Designing a minibinder for the UPF0125 protein DEP36_10725

The starting design is a helical minibinder of 73 residues that lays its third helix across strands and loops of the target, the UPF0125 protein DEP36_10725 from Pseudomonadota. All structures and binding effects described here are inferred by computation, not observed in experiments.

Target sequence: MGNDNAPNPATIRIEVAYAQPDRQLIIPVEIPEGTTLEQAIIQSRIHEQFPEIQPQTAKVGVFGKLSKLSAIARTGDRIEIYRPLLADPKEVRKKRAAEGKQMRRGGGDLESGSD

Starting design: PSLEEQIAMVRATLVRQAREAGADMKKFKARADADIKRARAKLAKPGVTPDEQMAIITSLQLDKTRVMQRLLQ

In silico complex, binder last:
């Protein structure tokens, strides 16, 4: 049944993973031997689900150990993409936006208006 | 967030997910706490950079996700 396997047996199975504080995603990927961590991340398309991931500059590692994007993936690796240590920019931005909306909505001028 | 806040968030997330998946919570919490203890030891070593800290925390979260997947089988 795997007709394509006969002429090209040189693929490996790996995982590409990313974690946010409240959830995580692990994507299994089949890649040729010799594929870099960067290339594996691109092939996984994980950055399409998490646009903050930039494969060319991402901080990455394997099983909790930092690696270079140029490193070669090995069968069974879980390629991990690490989020930044800074506060989640979306949460900070949402808080600032909410404060801004609150100021606009809470401006007493709207109450003094008949509308 | 501090390292301790990140560990607490990860622990809380893993516990919640394990409960939703129907895991043996006593067994899961014991393993999670042992793994957290190992992660804390790694984080306490001198010279650990912020990137290495995030790698340790992320790997902890992902390792426990695989444990939960096996429990669901």
């Amino acid at each position: 049944m795997g007709n394509d396997n006969a002429p090209n047996p040189a693929t490996i199975r790996i995982e590409v993973a990313y974690a946010q504080p409240d959830r995580q995603l692990i994507i299994p990927v089949e890649i040729p031997e010799g594929t870099t961590l960067e290339q594996a991340i691109i092939q996984s398309r994980i950055h399409e689900q998490f646009p903050e991931i930039q494969p060319q500059t991402a901080k990455v590692g394997v099983f909790g150990k930092l690696s270079k994007l140029s490193a070669i993936a090995r069968t069974g690796d879980r390629i991990e993409i690490y989020r930044p240590l800074l506060a989640d920019p979306k949460e900070v931005r949402k808080k600032r936006a909410a404060e801004g909306k609150q100021m606009r909505r809470g401006g007493g001028d709207l109450e003094s208006g008949s509308d | 967030p501090s390292l301790e806040e990140q560990i607490a968030m990860v622990r809380a997330t893993l516990v919640r997910q394990a409960r939703e998946a129907g895991a043996d919570m006593k067994k899961f919490k014991a393993r999670a706490d042992a793994d957290i203890k190992r992660a804390r030891a790694k984080l306490a070593k001198p010279g650990v950079t912020p990137d290495e800290q995030m790698a340790i925390i992320t790997s902890l979260q992902l390792d426990k996700t695989r444990v939960m997947q096996r429990l669901l089988q």

Along binder helix 3, Met54, Ala55 and Thr58 gather around the target's Tyr82, while Leu62 rests on its strands. The binder's Asp51, Asp63 and Arg66 form salt bridges with the target's Lys59, Arg78 and Glu15, respectively. Helix 1 also reaches the target, and the binder's Gln17, Gln61 and Thr65 all hydrogen-bond to target Gln24. Each trial is compared with the baseline, the best design up to that point.

1. Q: What does T65F do in binder helix 3? A: It is expected to help, and it enters the baseline. Thr65 touches and hydrogen-bonds to target Gln24. Phenylalanine gives up the bond but lies against both Gln24 and target Ile26. An aromatic ring is a reasonable neighbour for isoleucine, though these contacts alone do not establish the cause of the gain.

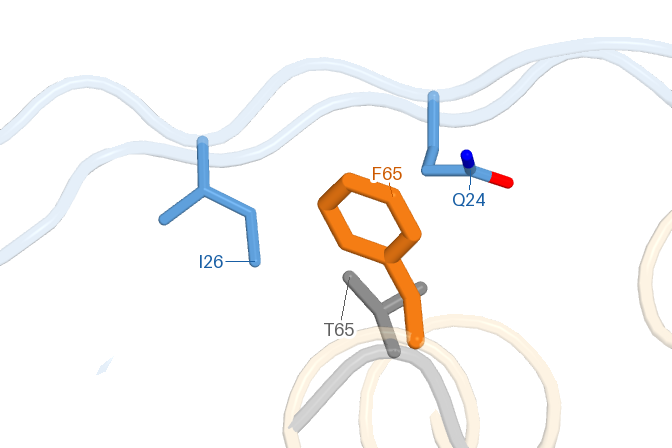
T65F beside target Gln24 and Ile26, with the old binder laid onto the new pose, the old side chain gray, the new one orange and target residues blue. The close-ups each come from a single predicted structure, whose polar contacts are dashed; the text goes by what most predictions agree on, which may be fewer bonds.

2. Q: How does R66L fare, one position along? A: This mutation is expected to hurt, so Arg66 stays. Leucine reaches target Ile26 but cannot replace the salt bridge to target Glu15. The charge pair appears to be worth more here than another nonpolar contact.

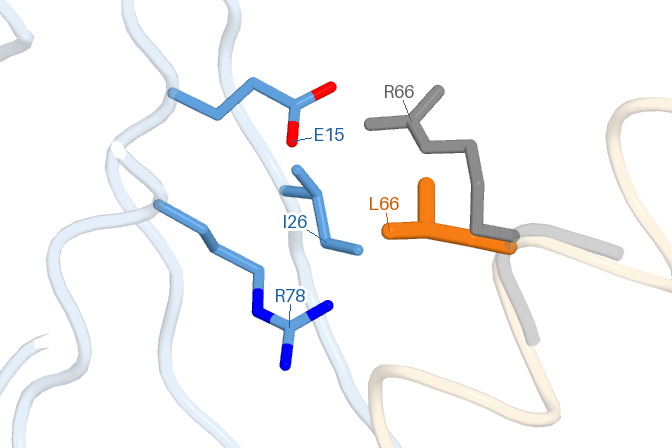
R66L with target Glu15, Ile26 and Arg78.

3. Q: What follows from D63T in the same helix? A: It is expected to hurt and is set aside. The salt bridge from Asp63 to target Arg78 becomes a hydrogen bond from neutral threonine. Binder Ser59 gains a bond to target Glu80, and binder Leu62 meets target Ala19, but these apparently do not make up for the missing charge.

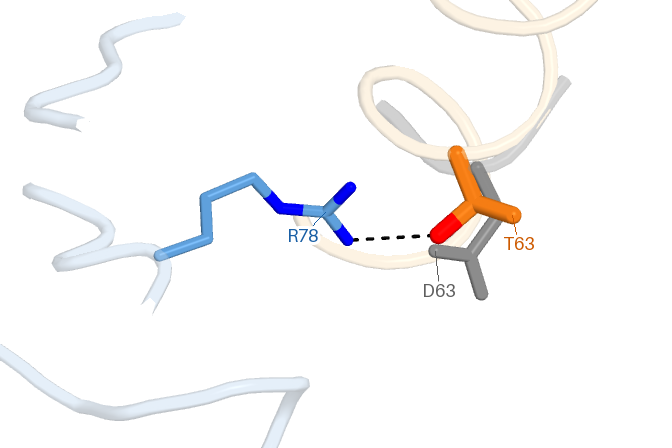
D63T with target Arg78.

4. Q: What happens when F65Y adds a hydroxyl to the binder's ring? A: Little change is expected, and the baseline keeps Phe65. Both rings lie against target Gln24 and Ile26, and the hydroxyl finds no new partner, which may explain the tie.

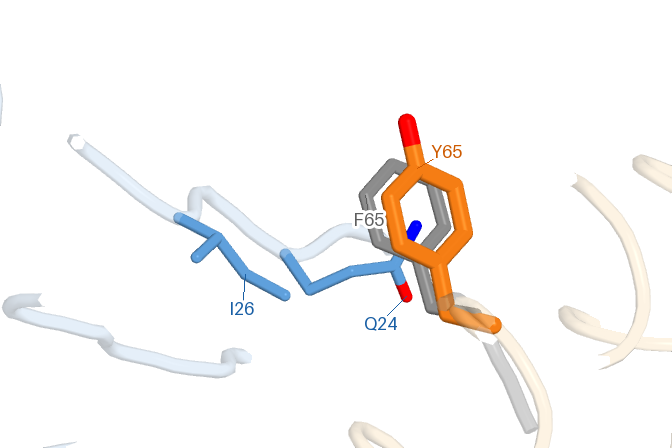
F65Y near target Gln24 and Ile26, with the old binder overlaid on the new pose.

5. Q: How does L62F affect the middle of binder helix 3? A: It is expected to hurt badly, and leucine is retained. Leu62 nestles among target Ala17, Gln24, Ile26, Arg78 and Glu80. Phenylalanine keeps these neighbours and adds target Tyr18 and Ala19, while binder Ser59 gains a hydrogen bond to target Glu80. The added contacts do not explain the setback; perhaps the broad, rigid ring fits this surface less comfortably.

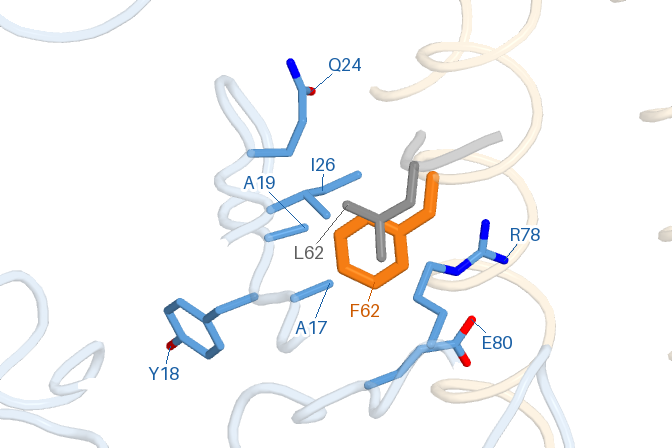
L62F among target Ala17, Tyr18, Ala19, Gln24, Ile26, Arg78 and Glu80.

6. Q: What about P1Q, at the binder's N-terminus? A: The mutation is expected to help and joins T65F in the baseline. Pro1, which touches target Ala87 in the starting design, has no stable contact by this stage. Glutamine only grazes target Leu85, Leu86 and Ala87. A more flexible end may settle more easily, but such faint contacts offer little explanation.

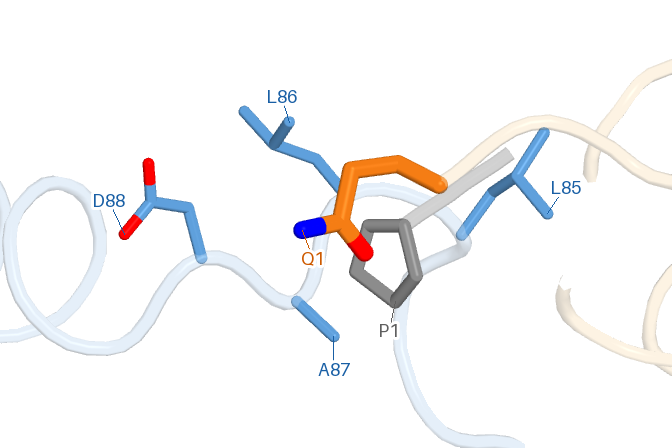
P1Q with target Leu85, Leu86, Ala87 and Asp88.

7. Q: What does L62E do by introducing a negative charge? A: It is expected to hurt severely, so Leu62 remains. Leucine sits against the target's strands, whereas the glutamate variant cannot be placed reliably at all. A plausible reason is that the charge would have to shed water beside the target's nonpolar Ala17 and Ile26 and approach its like-charged Glu80.

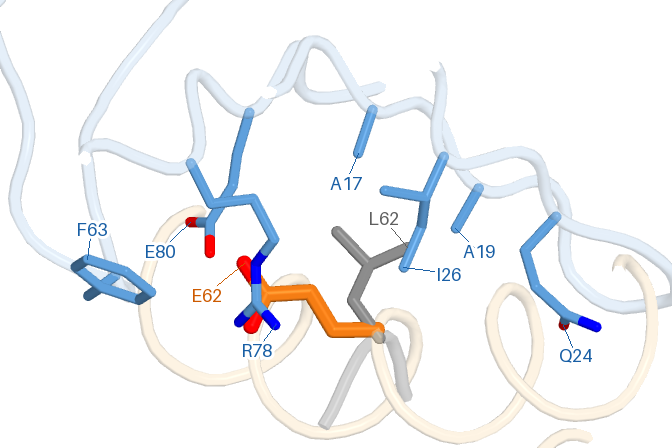
L62E laid onto the earlier design's pose, near target residues including Ala17, Ile26, Arg78 and Glu80.

8. Q: How does E52V play out near the start of binder helix 3? A: The expected effect is neutral, and Glu52 stays. Valine leans on target Leu66 just as glutamate does, suggesting that this contact needs no negative charge. Elsewhere, binder Gln6 loses touch with target Leu85 at no evident net cost.

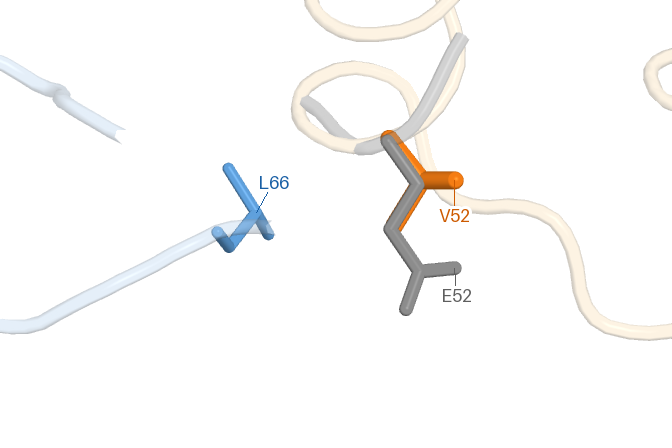
E52V with target Leu66.

9. Q: What comes of Q17V in binder helix 1? A: This one is expected to hurt greatly and is dropped. Gln17 hydrogen-bonds to target Gln24, while the shorter, nonpolar valine makes no lasting contact. Binder Gln6 also parts from target Leu85, but that happens harmlessly with E52V, so the lost hydrogen bond is the likelier cause.

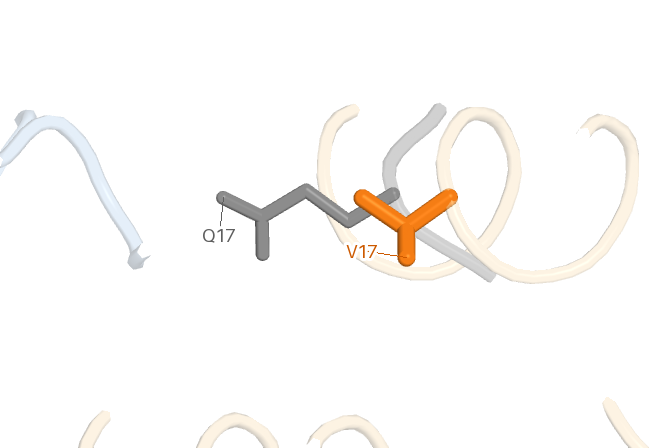
Q17V with the old binder laid onto the new pose and no target residue near enough to draw.

10. Q: What is the effect of Q61A in binder helix 3? A: It is expected to hurt substantially, leaving the baseline unchanged. Gln61 rests on target Ala19 and hydrogen-bonds to both the backbone of target Gln20 and target Gln24. Alanine merely brushes Ala19 and Gln24. Binder Leu62 also loses contact with target Gln24 and Arg78, as does binder Gln6 with target Leu85, so the glutamine probably helps seat the surrounding interface.

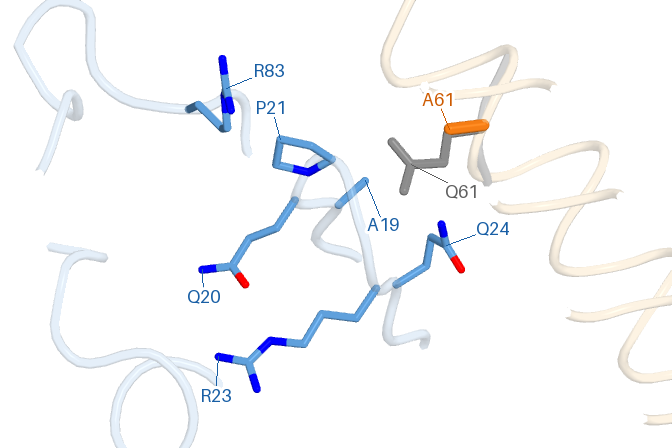
Q61A with target Ala19, Gln20, Pro21, Arg23, Gln24 and Arg83.

11. Q: And R16V, in binder helix 1? A: Valine is expected to hurt here, so Arg16 is kept. Arginine only skims target Asp22, and valine has no consistent partner. So small a contact change leaves the cause open. Longer-range attraction to the aspartate may matter, as may valine's weaker tendency to form helices.

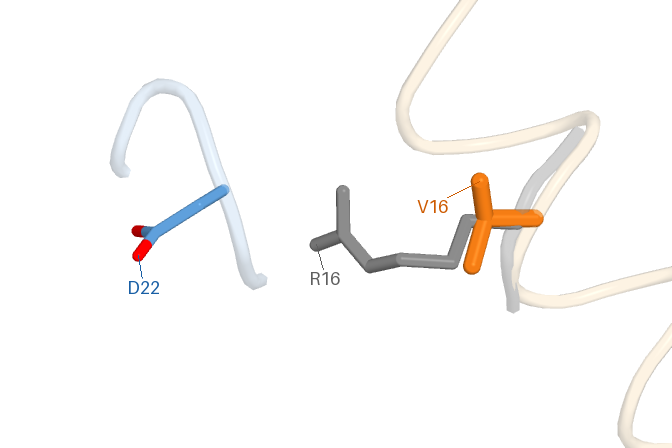
R16V with target Asp22.

12. Q: How does the same helix respond to T13W? A: The mutation is expected to hurt badly and is not adopted. Thr13 hydrogen-bonds to the backbone of target Pro21 and touches target Asp22. Tryptophan bonds to the Asp22 backbone instead and spreads onto target Gln24, while binder Gln17 loses its bond to Gln24. The bulky ring seems to disrupt a neighbour's interaction in making its own.

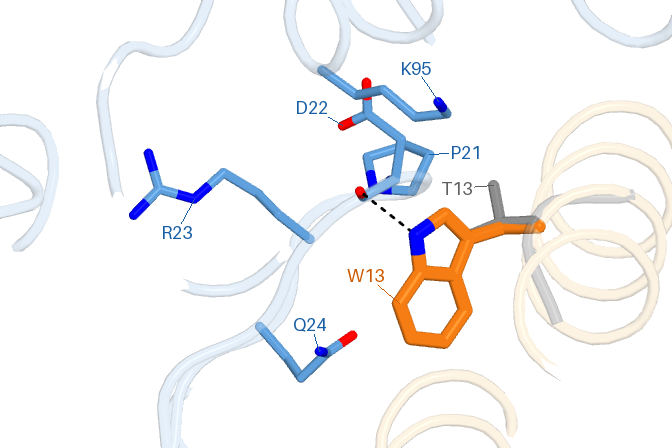
T13W near target Pro21, Asp22, Arg23 and Gln24, with the old binder overlaid on the new pose.

13. Q: What does A55E bring to binder helix 3? A: It is expected to hurt severely, and Ala55 stays. The alanine methyl tucks against target Gly64 and Tyr82; with glutamate, no dependable arrangement of the complex emerges. This close approach probably leaves too little room for a long, charged side chain.

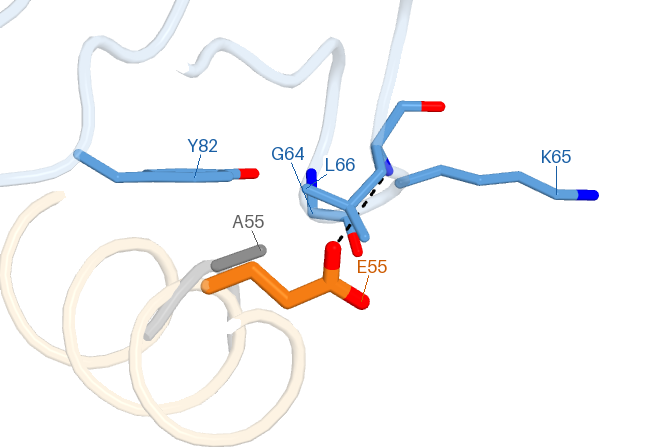
A55E with target Gly64, Lys65, Leu66 and Tyr82.

14. Q: Where does K64I, also in binder helix 3, lead? A: It is expected to help and is carried forward with T65F and P1Q. Neither lysine nor isoleucine holds a contact with the target, so the effect is probably indirect. Binder Gln17 and Ser59 gain hydrogen bonds to the backbones of target Asp22 and Gly64, respectively, and binder Ala55 reaches target Leu66. Meanwhile, binder Gln6 lets go of target Arg83 and Leu85, and binder Met9 leaves target Pro21. Isoleucine may alter how the helices settle against the target.

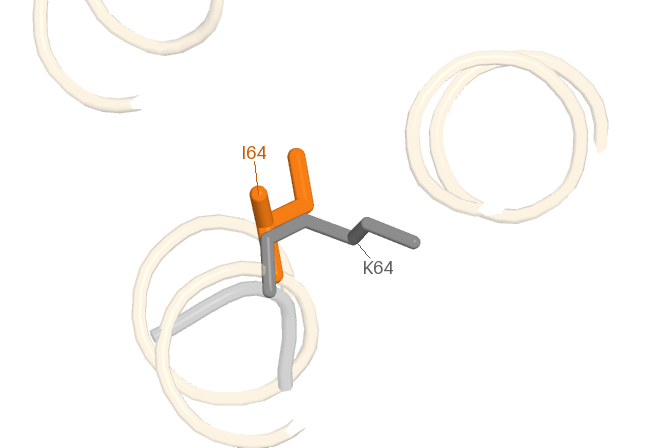
K64I, with no target residue close enough to be shown.

15. Q: What happens when F65S replaces the binder's ring with a small polar side chain? A: No appreciable difference is expected, and Phe65 remains. Serine keeps the contact with target Gln24 but loses target Ile26. In this baseline, then, the ring's reach to Ile26 seems dispensable, which cautions against crediting that contact for the earlier gain over threonine.

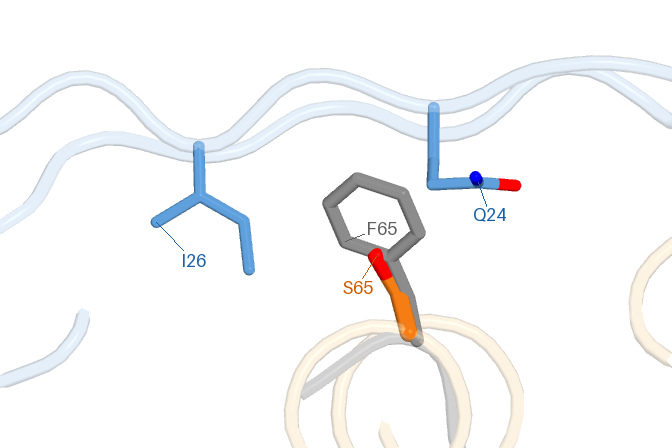
F65S with target Gln24 and Ile26.

16. Q: How does the binder fare with A55G? A: Removing the methyl is expected to hurt, so alanine is retained. Ala55 meets target Gly64, Leu66 and Tyr82, whereas glycine scarcely reaches Tyr82. Binder Ser59 loses its bond to the target's Gly64 backbone, and binder Glu52 and Leu62 part from target Leu66 and Gln24, respectively. New contacts from binder Met54 to target Tyr82 and from binder Gln61 to the target's Arg23 backbone do not compensate. Alanine likely fills a small space and steadies the helix.

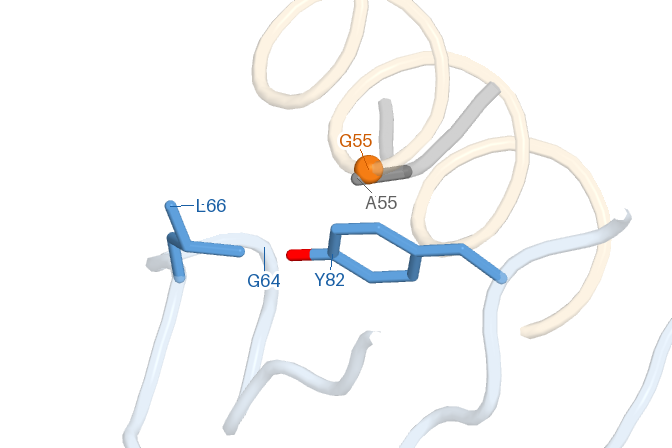
A55G with target Gly64, Leu66 and Tyr82.

17. Q: What does the charge reversal E52K do? A: Predicted binding stays about level, and the baseline keeps Glu52. Lysine rests against target Leu66, as glutamate and valine do. The contact presumably relies on side-chain carbons that all three provide.

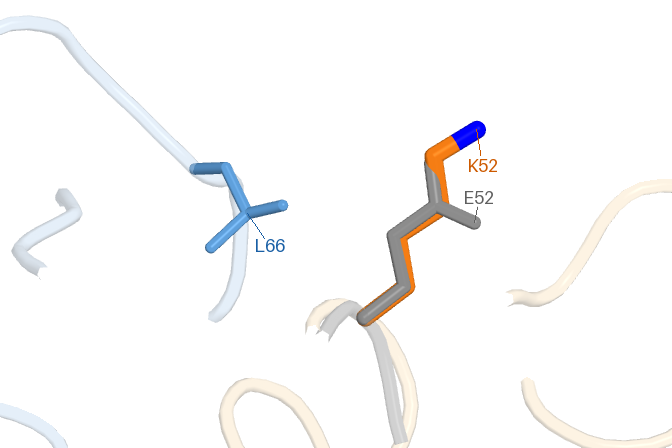
E52K with target Leu66.

The best design overall combines P1Q, K64I and T65F. Together, these mutations are expected to help greatly relative to the start, and the interface is predicted with confidence.

Final design: QSLEEQIAMVRATLVRQAREAGADMKKFKARADADIKRARAKLAKPGVTPDEQMAIITSLQLDIFRVMQRLLQ

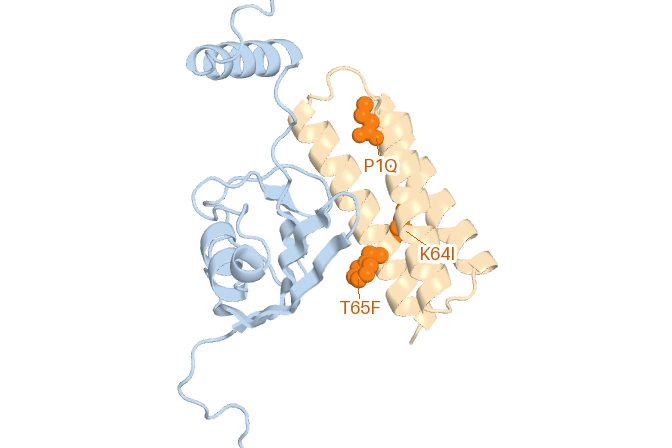
The whole final complex, with the target pale blue, the binder pale orange and side chains that differ from the start as orange spheres.

For this target, the predictions favor a binder helix with closely fitted nonpolar side chains. Position 62 prefers leucine against target Ala17 and Ile26, with phenylalanine and glutamate both far worse. Position 55 prefers alanine against target Gly64 and Tyr82, where glycine seems too small and glutamate too large or too polar.

Around these, the predictions favor keeping the polar links. Binder Gln17 and Gln61 offer amides that reach target Gln24 and the nearby backbone, and position 13 is better served by compact threonine than by tryptophan. The binder also does better with an acid at 63 facing target Arg78, a base at 66 facing target Glu15, and arginine at 16 near target Asp22.

Other binder positions allow more choice. Position 52 accepts glutamate, valine or lysine, and at 65 tyrosine and serine each match phenylalanine, although threonine trails it. Glutamine at 1 and isoleucine at 64 are favored despite little or no direct contact. The changes to avoid, by these predictions, are adding bulk or negative charge at the closely fitted sites, removing the glutamines that bond to target Gln24, and trading away the salt bridges to target Arg78 and Glu15.